# Substitutions in a minibinder against a PIN domain protein

The target is a PIN domain-containing protein from Hyphomicrobiales.

Target sequence: MSELRKVASDKADPNVVVWNETADPAETFISSVVLHELEIGVRLVEHNDTAAGKVLRKWLENTVLTAFSGRILPLDEAAAVQAAKWHVPNPKPINDAYIAATAFTRRMTLVTRNIRDFEGMGIALVNPWDPPA

Starting binder sequence: MGKKKKITKEDLEKQRKRAEESYAKQFDESLSGPQRIEARLEAKKLQGVVMFLEEHLGEEVDSEEIFEFYQKLFDNMEILVPQ

The two are predicted to dock like this:
């Protein structure tokens, strides 16, 4: 019988849940907001170090964007409304909220190294990189 | 601040092999779903490392700084997976 696996995080948030072992790694998506953040990061390096920036640009375009072609999700109406619900009365970092809202409204698991940034939002969270204690 | 080292063909082939192995792991059904997602993401990071080594073959570079950039970008790259 397949069992849900708990992410190595030991926090008591019931939404920190290991998705099942039948998940297809090729069915991975990113938010357009994640693409926005990657583009900013690459542009910062390009501005400060042209040679390093060229390599990072090629990597973003030829490896990352190719891998997610057809699987880059827009910020849509449902996600925008959901992000606003989390923002009032206690504002959240806006890009994190948009990414989380995309996961929430599409009933997707959010894979992140930064579990704590998303706890309490009612979304399924996984950190597959968390080392054993 | 890292140490500058000459990039060799041996360095490049080592990372190419690691990238290929990680890429193959994402399809290995004996591994758990989280393990296969980790392997897929590691493969993408290593493909970036390989591209860096290819571009700087035979040069002395601070490769640790570039690896840290890839790691930082990757750490902030949230992935969505259908439930």
């Amino acid at each position: 019988m397949s069992e849900l696996r708990k992410v190595a995080s030991d926090k008591a948030d019931p939404n920190v849940v290991v998705w099942n072992e039948t998940a297809d790694p090729a069915e991975t998506f990113i938010s357009s907001v994640v693409l926005h953040e990657l583009e900013i990061g690459v542009r910062l390096v390009e501005h400060n170090d042209t040679a390093a920036g060229k390599v990072l640009r090629k990597w973003l375009e030829n490896t990352v964007l190719t891998a997610f072609s057809g699987r880059i999700l827009p910020l849509d109406e449902a996600a925008a409304v959901q992000a606003a619900k989390w923002h009032v009365p206690n504002p959240k970092p806006i890009n994190d909220a948009y990414i989380a809202a995309t996961a929430f409204t599409r009933r997707m698991t959010l894979v992140t190294r930064n579990i704590r940034d998303f706890e309490g939002m009612g979304i399924a969270l996984v950190n597959p990189w968390d080392p054993p204690a | 601040m890292g140490k500058k080292k000459k990039i060799t063909k041996e360095d490049l082939e080592k990372q190419r092999k690691r990238a290929e192995e990680s890429y193959a792991k994402q399809f290995d059904e004996s591994l758990s779903g989280p393990q296969r997602i980790e392997a897929r993401l590691e493969a993408k990071k290593l493909q970036g490392v390989v591209m860096f080594l290819e571009e700087h073959l035979g040069e002395e570079v601070d490769s640790e700084e570039i690896f840290e950039f890839y790691q930082k970008l990757f750490d902030n790259m949230e992935i969505l997976v259908p439930q």

All structures and outcomes here are computed predictions, not experimental measurements.

## E38→F + N76→H

What does E38→F + N76→H do to the starting binder?

It is predicted to weaken binding, so the start remains the incumbent. F38 keeps the glutamate's contacts with target P128 and W129 and adds V111, while position 76 still only grazes target N114. Binder R36 loses a hydrogen bond to the backbone of target E21, which may offset the added packing.

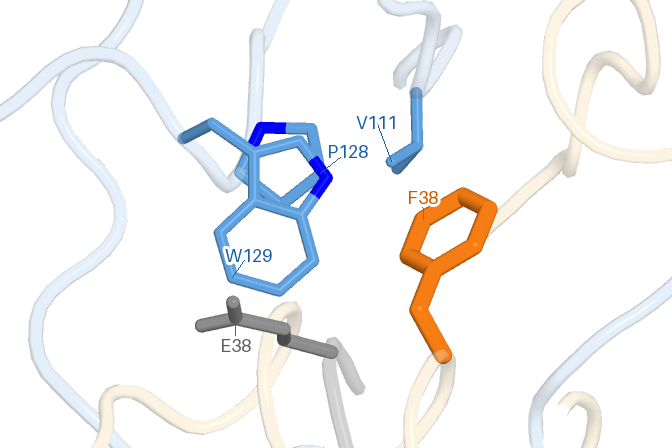
E38→F, with the old side chain gray, the new one orange, and target V111, P128 and W129 blue. Each close-up shows one of several predicted models, with close polar atoms joined by dashes; some don't hold up in repeat predictions, and the text doesn't count them.

## I37→N + Q83→D

How does the more polar I37→N + Q83→D fare?

The calculation disfavors it. In the incumbent, I37 rests against target W19 and P25, and Q83 against target R107 and M108. The variant cannot be placed reliably, so lost nonpolar packing is only a possible cause.

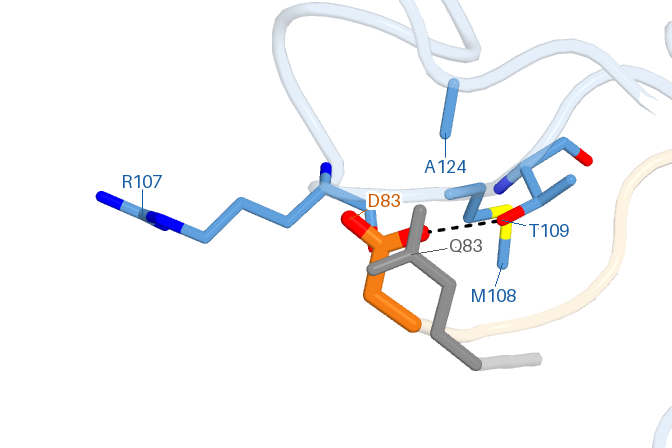
Q83→D beside target R107, M108, T109 and A124.

## I37→Y + D75→Q

What follows from I37→Y + D75→Q?

This variant is expected to be a weaker binder. Its binding geometry is uncertain, but glutamine cannot keep the salt bridge from D75 to target R113, and tyrosine may fit poorly beside target W19 and P25.

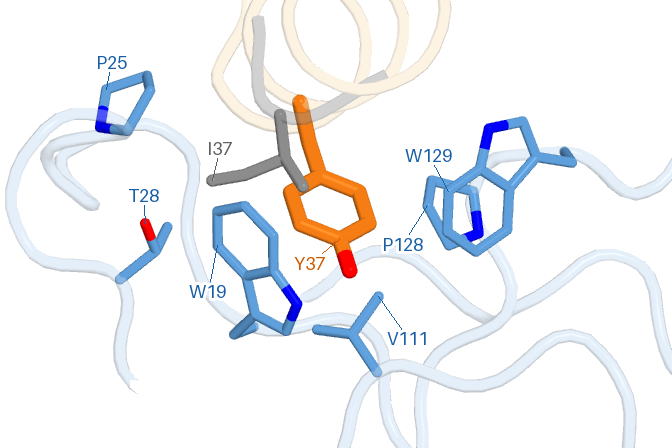
I37→Y laid onto the incumbent's pose, near target W19, P25 and P128.

## P34→Y + I37→Y

What about two tyrosines, P34→Y + I37→Y?

Together they are predicted to destabilize the complex. Both original residues touch target W19, and P34 also meets target P128. Two large rings might crowd this patch, though no dependable structure shows it.

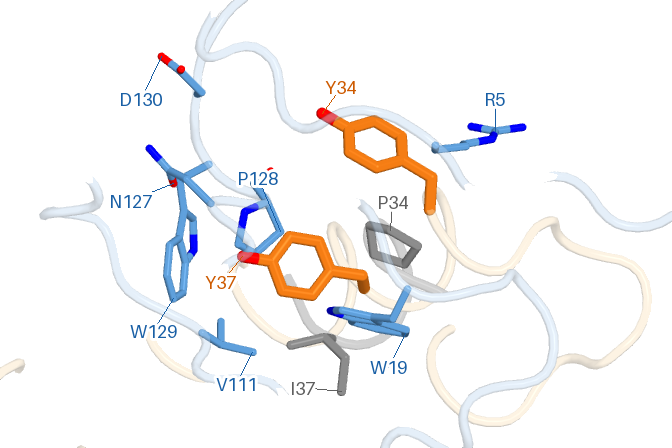
P34→Y + I37→Y superimposed on the incumbent's pose, near target W19, P128 and W129.

## I79→V + L80→A

How does the binder's strand respond to I79→V + L80→A?

Binding is predicted to weaken. I79 lies against target T28 and F68, and L80 sits among target F29, T102, A103, M108 and L110. Shorter side chains probably fill these sites less well, although the variant's placement is unresolved.

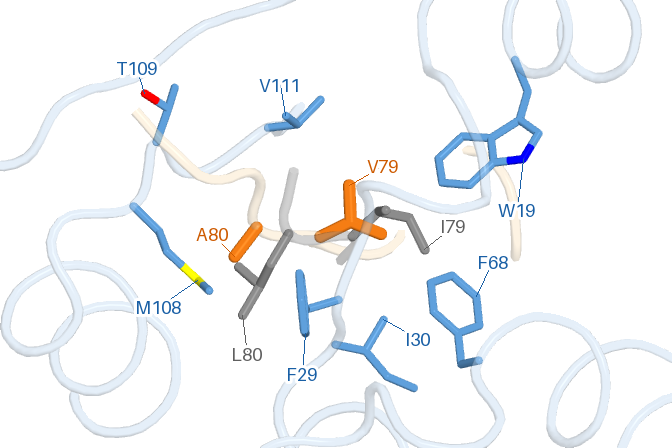
I79→V + L80→A with target F29, F68, M108 and V111.

## G33→P + E78→A

What is the effect of G33→P + E78→A?

The pair is disfavored by the calculation. G33 hardly reaches the target, whereas E78 hydrogen-bonds to target T112 and lies against I99, L110 and F118. Alanine cannot make that side-chain bond, and proline may alter the helix. Without a trustworthy pose, the cause stays open.

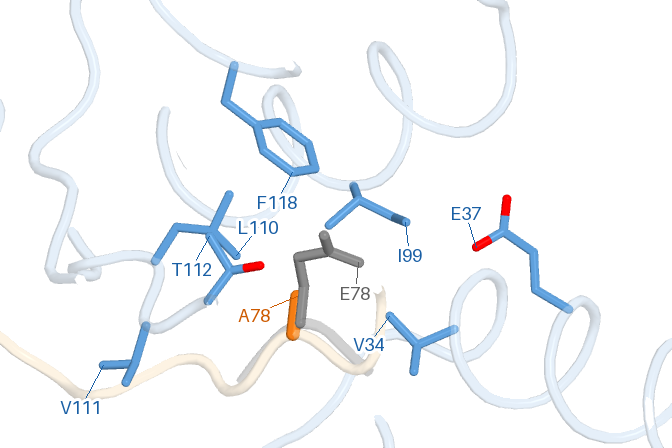
E78→A among target I99, L110, T112 and F118.

## Q47→N + L80→Q

Where does Q47→N + L80→Q lead?

It is expected to give a far weaker binder, and the start is still the incumbent. Q47 touches target T63, while L80 occupies the largely nonpolar pocket around target F29 and L110. Burying an amide there may be costly, but the variant has no reliable bound structure and neither substitution is tested alone.

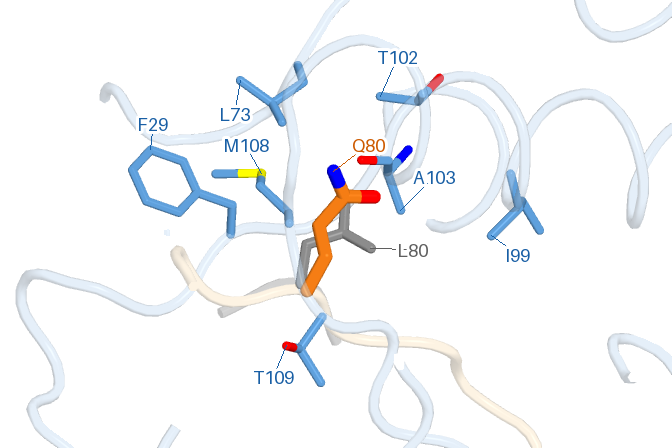
L80→Q near target F29, T102, A103 and M108.

## K44→L + I79→L

What happens with two leucines, K44→L + I79→L?

They are predicted to stabilize the complex greatly, and this variant becomes the incumbent. Position 44 keeps its backbone hydrogen bond to target W59, but its packing moves from T63 and A67 to F68. L79 retains target T28 and F68 and adds packing against V111, with which its backbone already pairs. Both leucines now meet the same aromatic ring, suggesting a better hydrophobic fit, though their shares cannot be separated.

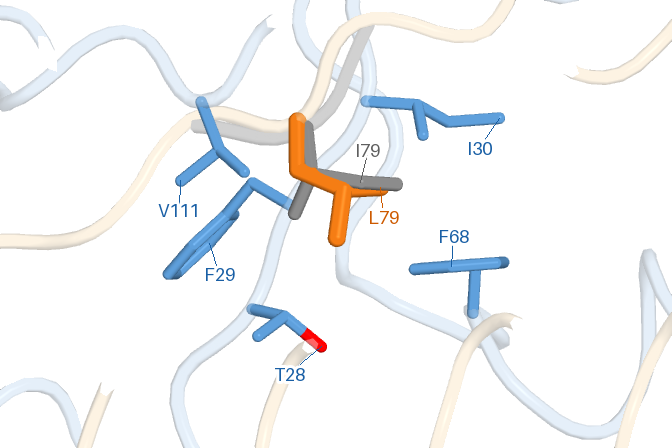
I79→L with target T28, F68 and V111.

## F69→N + F74→L

How does replacing two phenylalanines, F69→N + F74→L, turn out?

The calculation favors it, and both substitutions carry forward. F74 has no consistent target contact, but L74 reaches target W59. N69 keeps target L56 and loses V45, and binder E55 gains a salt bridge with target K58. Covering more of the tryptophan with an aliphatic side chain plausibly contributes.

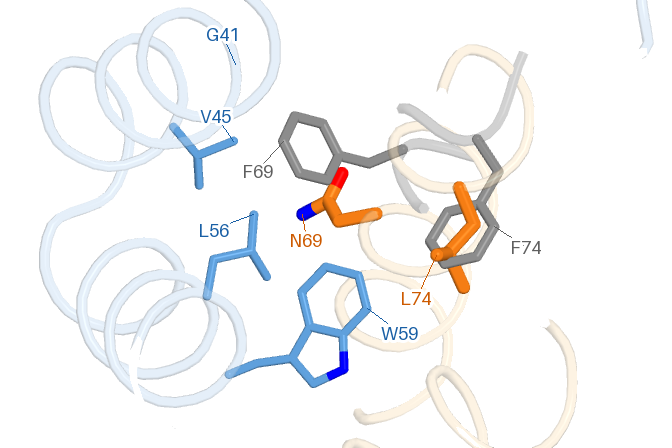
F69→N + F74→L beside target G41, V45, L56 and W59.

## L41→F + L74→V

What does L41→F + L74→V change?

It is predicted to strengthen binding and becomes the incumbent. F41 keeps the leucine's contact with target W129 and extends to V111, while V74 still touches target W59. Binder R40 also picks up target F68. The larger ring may span its nonpolar patch better, but the gain belongs to the pair.

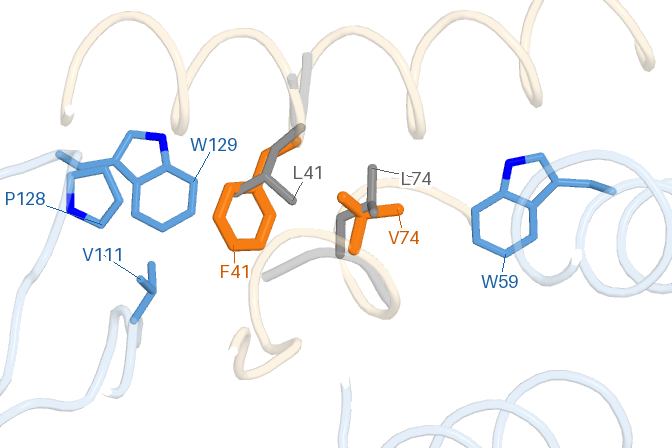
L41→F + L74→V with target W59, V111, P128 and W129.

## I37→V + P82→I

How does I37→V + P82→I compare?

Predicted binding is about unchanged, and the incumbent stays. I37, by now against target V111 and P128, gives way to a valine touching target W19. I82 keeps target F29 but loses M108. Compact nonpolar replacements seem tolerable together.

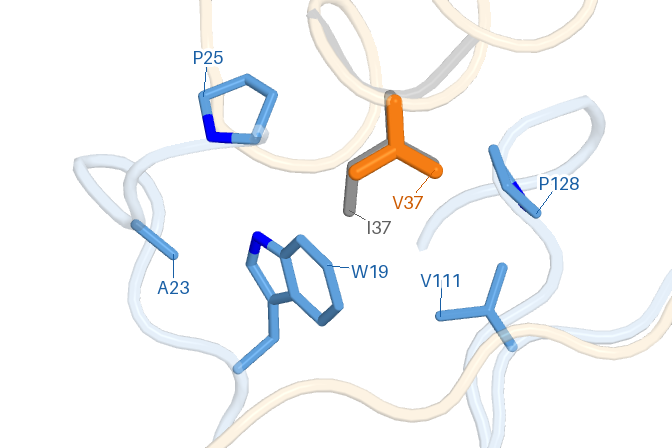
I37→V near target W19, V111 and P128.

## I37→M + F52→I

What comes of I37→M + F52→I?

A weaker binder is expected. M37 adds target W19 and T28 to the isoleucine's contacts, while I52 keeps target V55 and loses A52. Binder E78 also loses its hydrogen bond to target T112, and binder L79 its packing against target V111. These losses may outweigh methionine's longer reach.

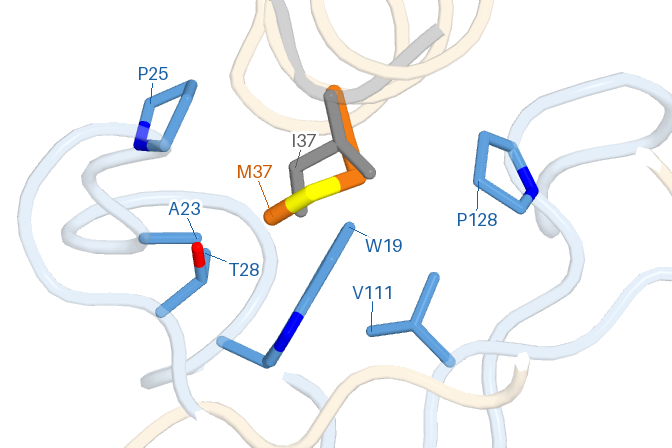
I37→M among target W19, T28, V111 and P128.

## R40→M + Y70→Q

How does the complex respond to R40→M + Y70→Q?

It is predicted to be destabilized. R40 hydrogen-bonds to target T28 and the backbone of target A67. Methionine still meets target P25 and F68 but cannot donate those bonds, a likely cost. Q70 keeps the tyrosine's neighbors, target L56 and W59, while offering them less nonpolar surface.

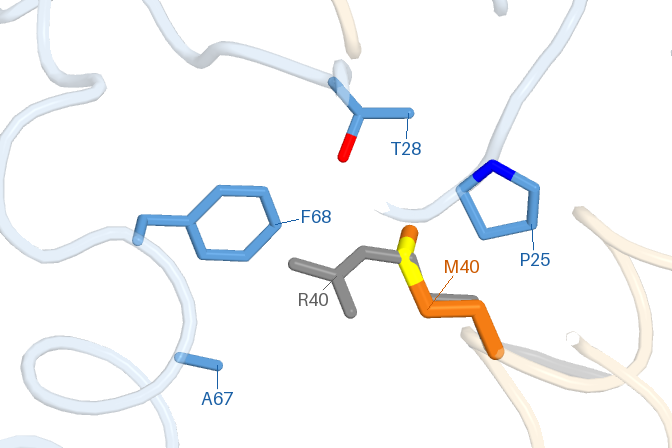
R40→M with target P25, T28, A67 and F68.

## G33→F + L80→S

What results from G33→F + L80→S?

The calculation shows no clear preference, so neither substitution is kept. S80 maintains backbone pairing with target F29 but loses T102, A103 and L110. F33 gains packing against target W19, E21 and A23, plus a backbone hydrogen bond to E21. A gain at one site may balance a loss at the other.

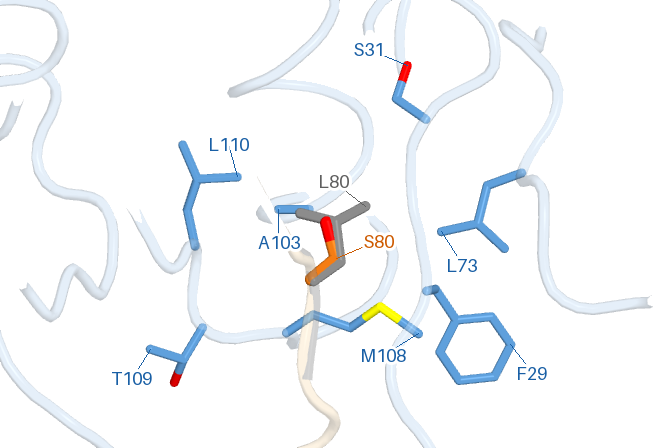
L80→S beside target F29, A103, M108 and L110.

## S32→K + F41→L

And S32→K + F41→L?

Predicted stability is much the same, leaving the incumbent in place. Position 32 only brushes the target in either form. L41 gives up target V111 but keeps W129, which suggests that the ring at 41 is not essential.

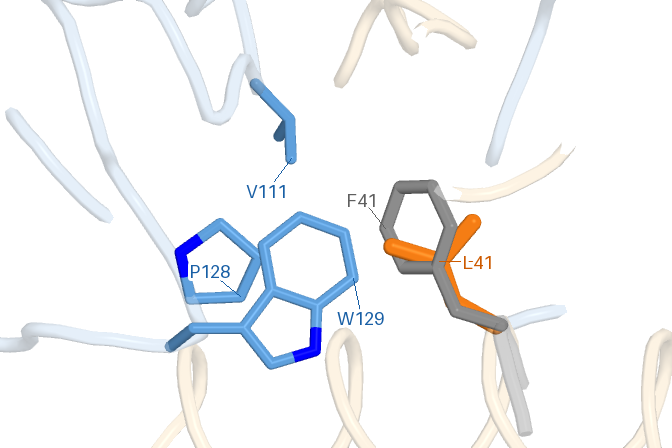
F41→L near target V111, P128 and W129.

## L79→D + V81→W

What does L79→D + V81→W do?

It is predicted to weaken binding. Both positions keep their backbone pairing, D79 hydrogen-bonds to target T28, and W81 adds packing against target A23, T28 and T109. However, aspartate puts a charge beside nonpolar target F68 and V111, which lose contact with binder L44 and F41, respectively. Burying that charge may cost more than the new contacts return.

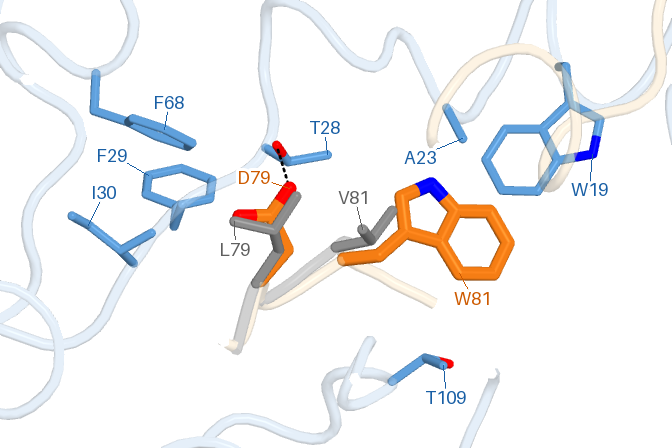
L79→D + V81→W with target A23, T28, F68 and T109.

## The resulting design and the target's preferences

The best design overall carries L41→F + K44→L + F69→N + F74→V + I79→L and is expected to be a far stronger binder than the start, with a confidently modelled interface.

Final sequence: MGKKKKITKEDLEKQRKRAEESYAKQFDESLSGPQRIEARFEALKLQGVVMFLEEHLGEEVDSEEIFENYQKLVDNMELLVPQ

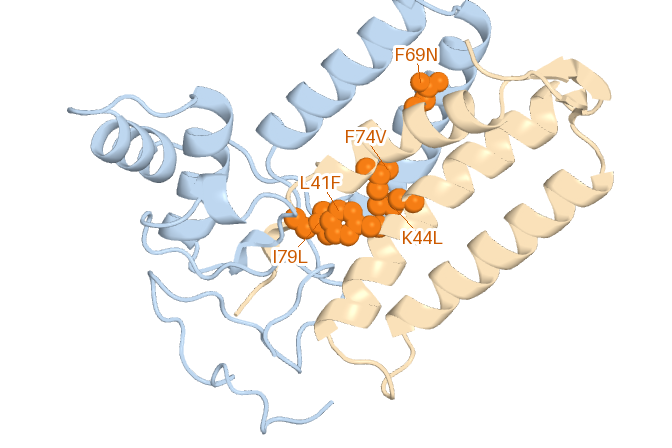
The whole final complex, with the target pale blue, the binder pale orange, and side chains that differ from the start as orange spheres.

The predictions favor a binder strand at 79–81 that pairs with the backbone of target V111, F29 and T109, together with helices that cover the target's aromatic residues. The largest gain comes with leucines at both 44 and 79, against target F68. Leucine or valine at 74 suits target W59, phenylalanine or leucine at 41 suits target W129, and position 69 need not be aromatic. A compact nonpolar residue at 37 and leucine at 80 are the best-supported choices there.

The favored designs also keep polar links from binder R40 to target T28 and A67, from binder D75 to target R113, and from binder E78 to target T112. Although paired substitutions leave individual effects uncertain, the predictions argue against removing those links, placing a charge at 79, using a long, bulky or polar residue at 37, or making 80 small or polar without added packing elsewhere.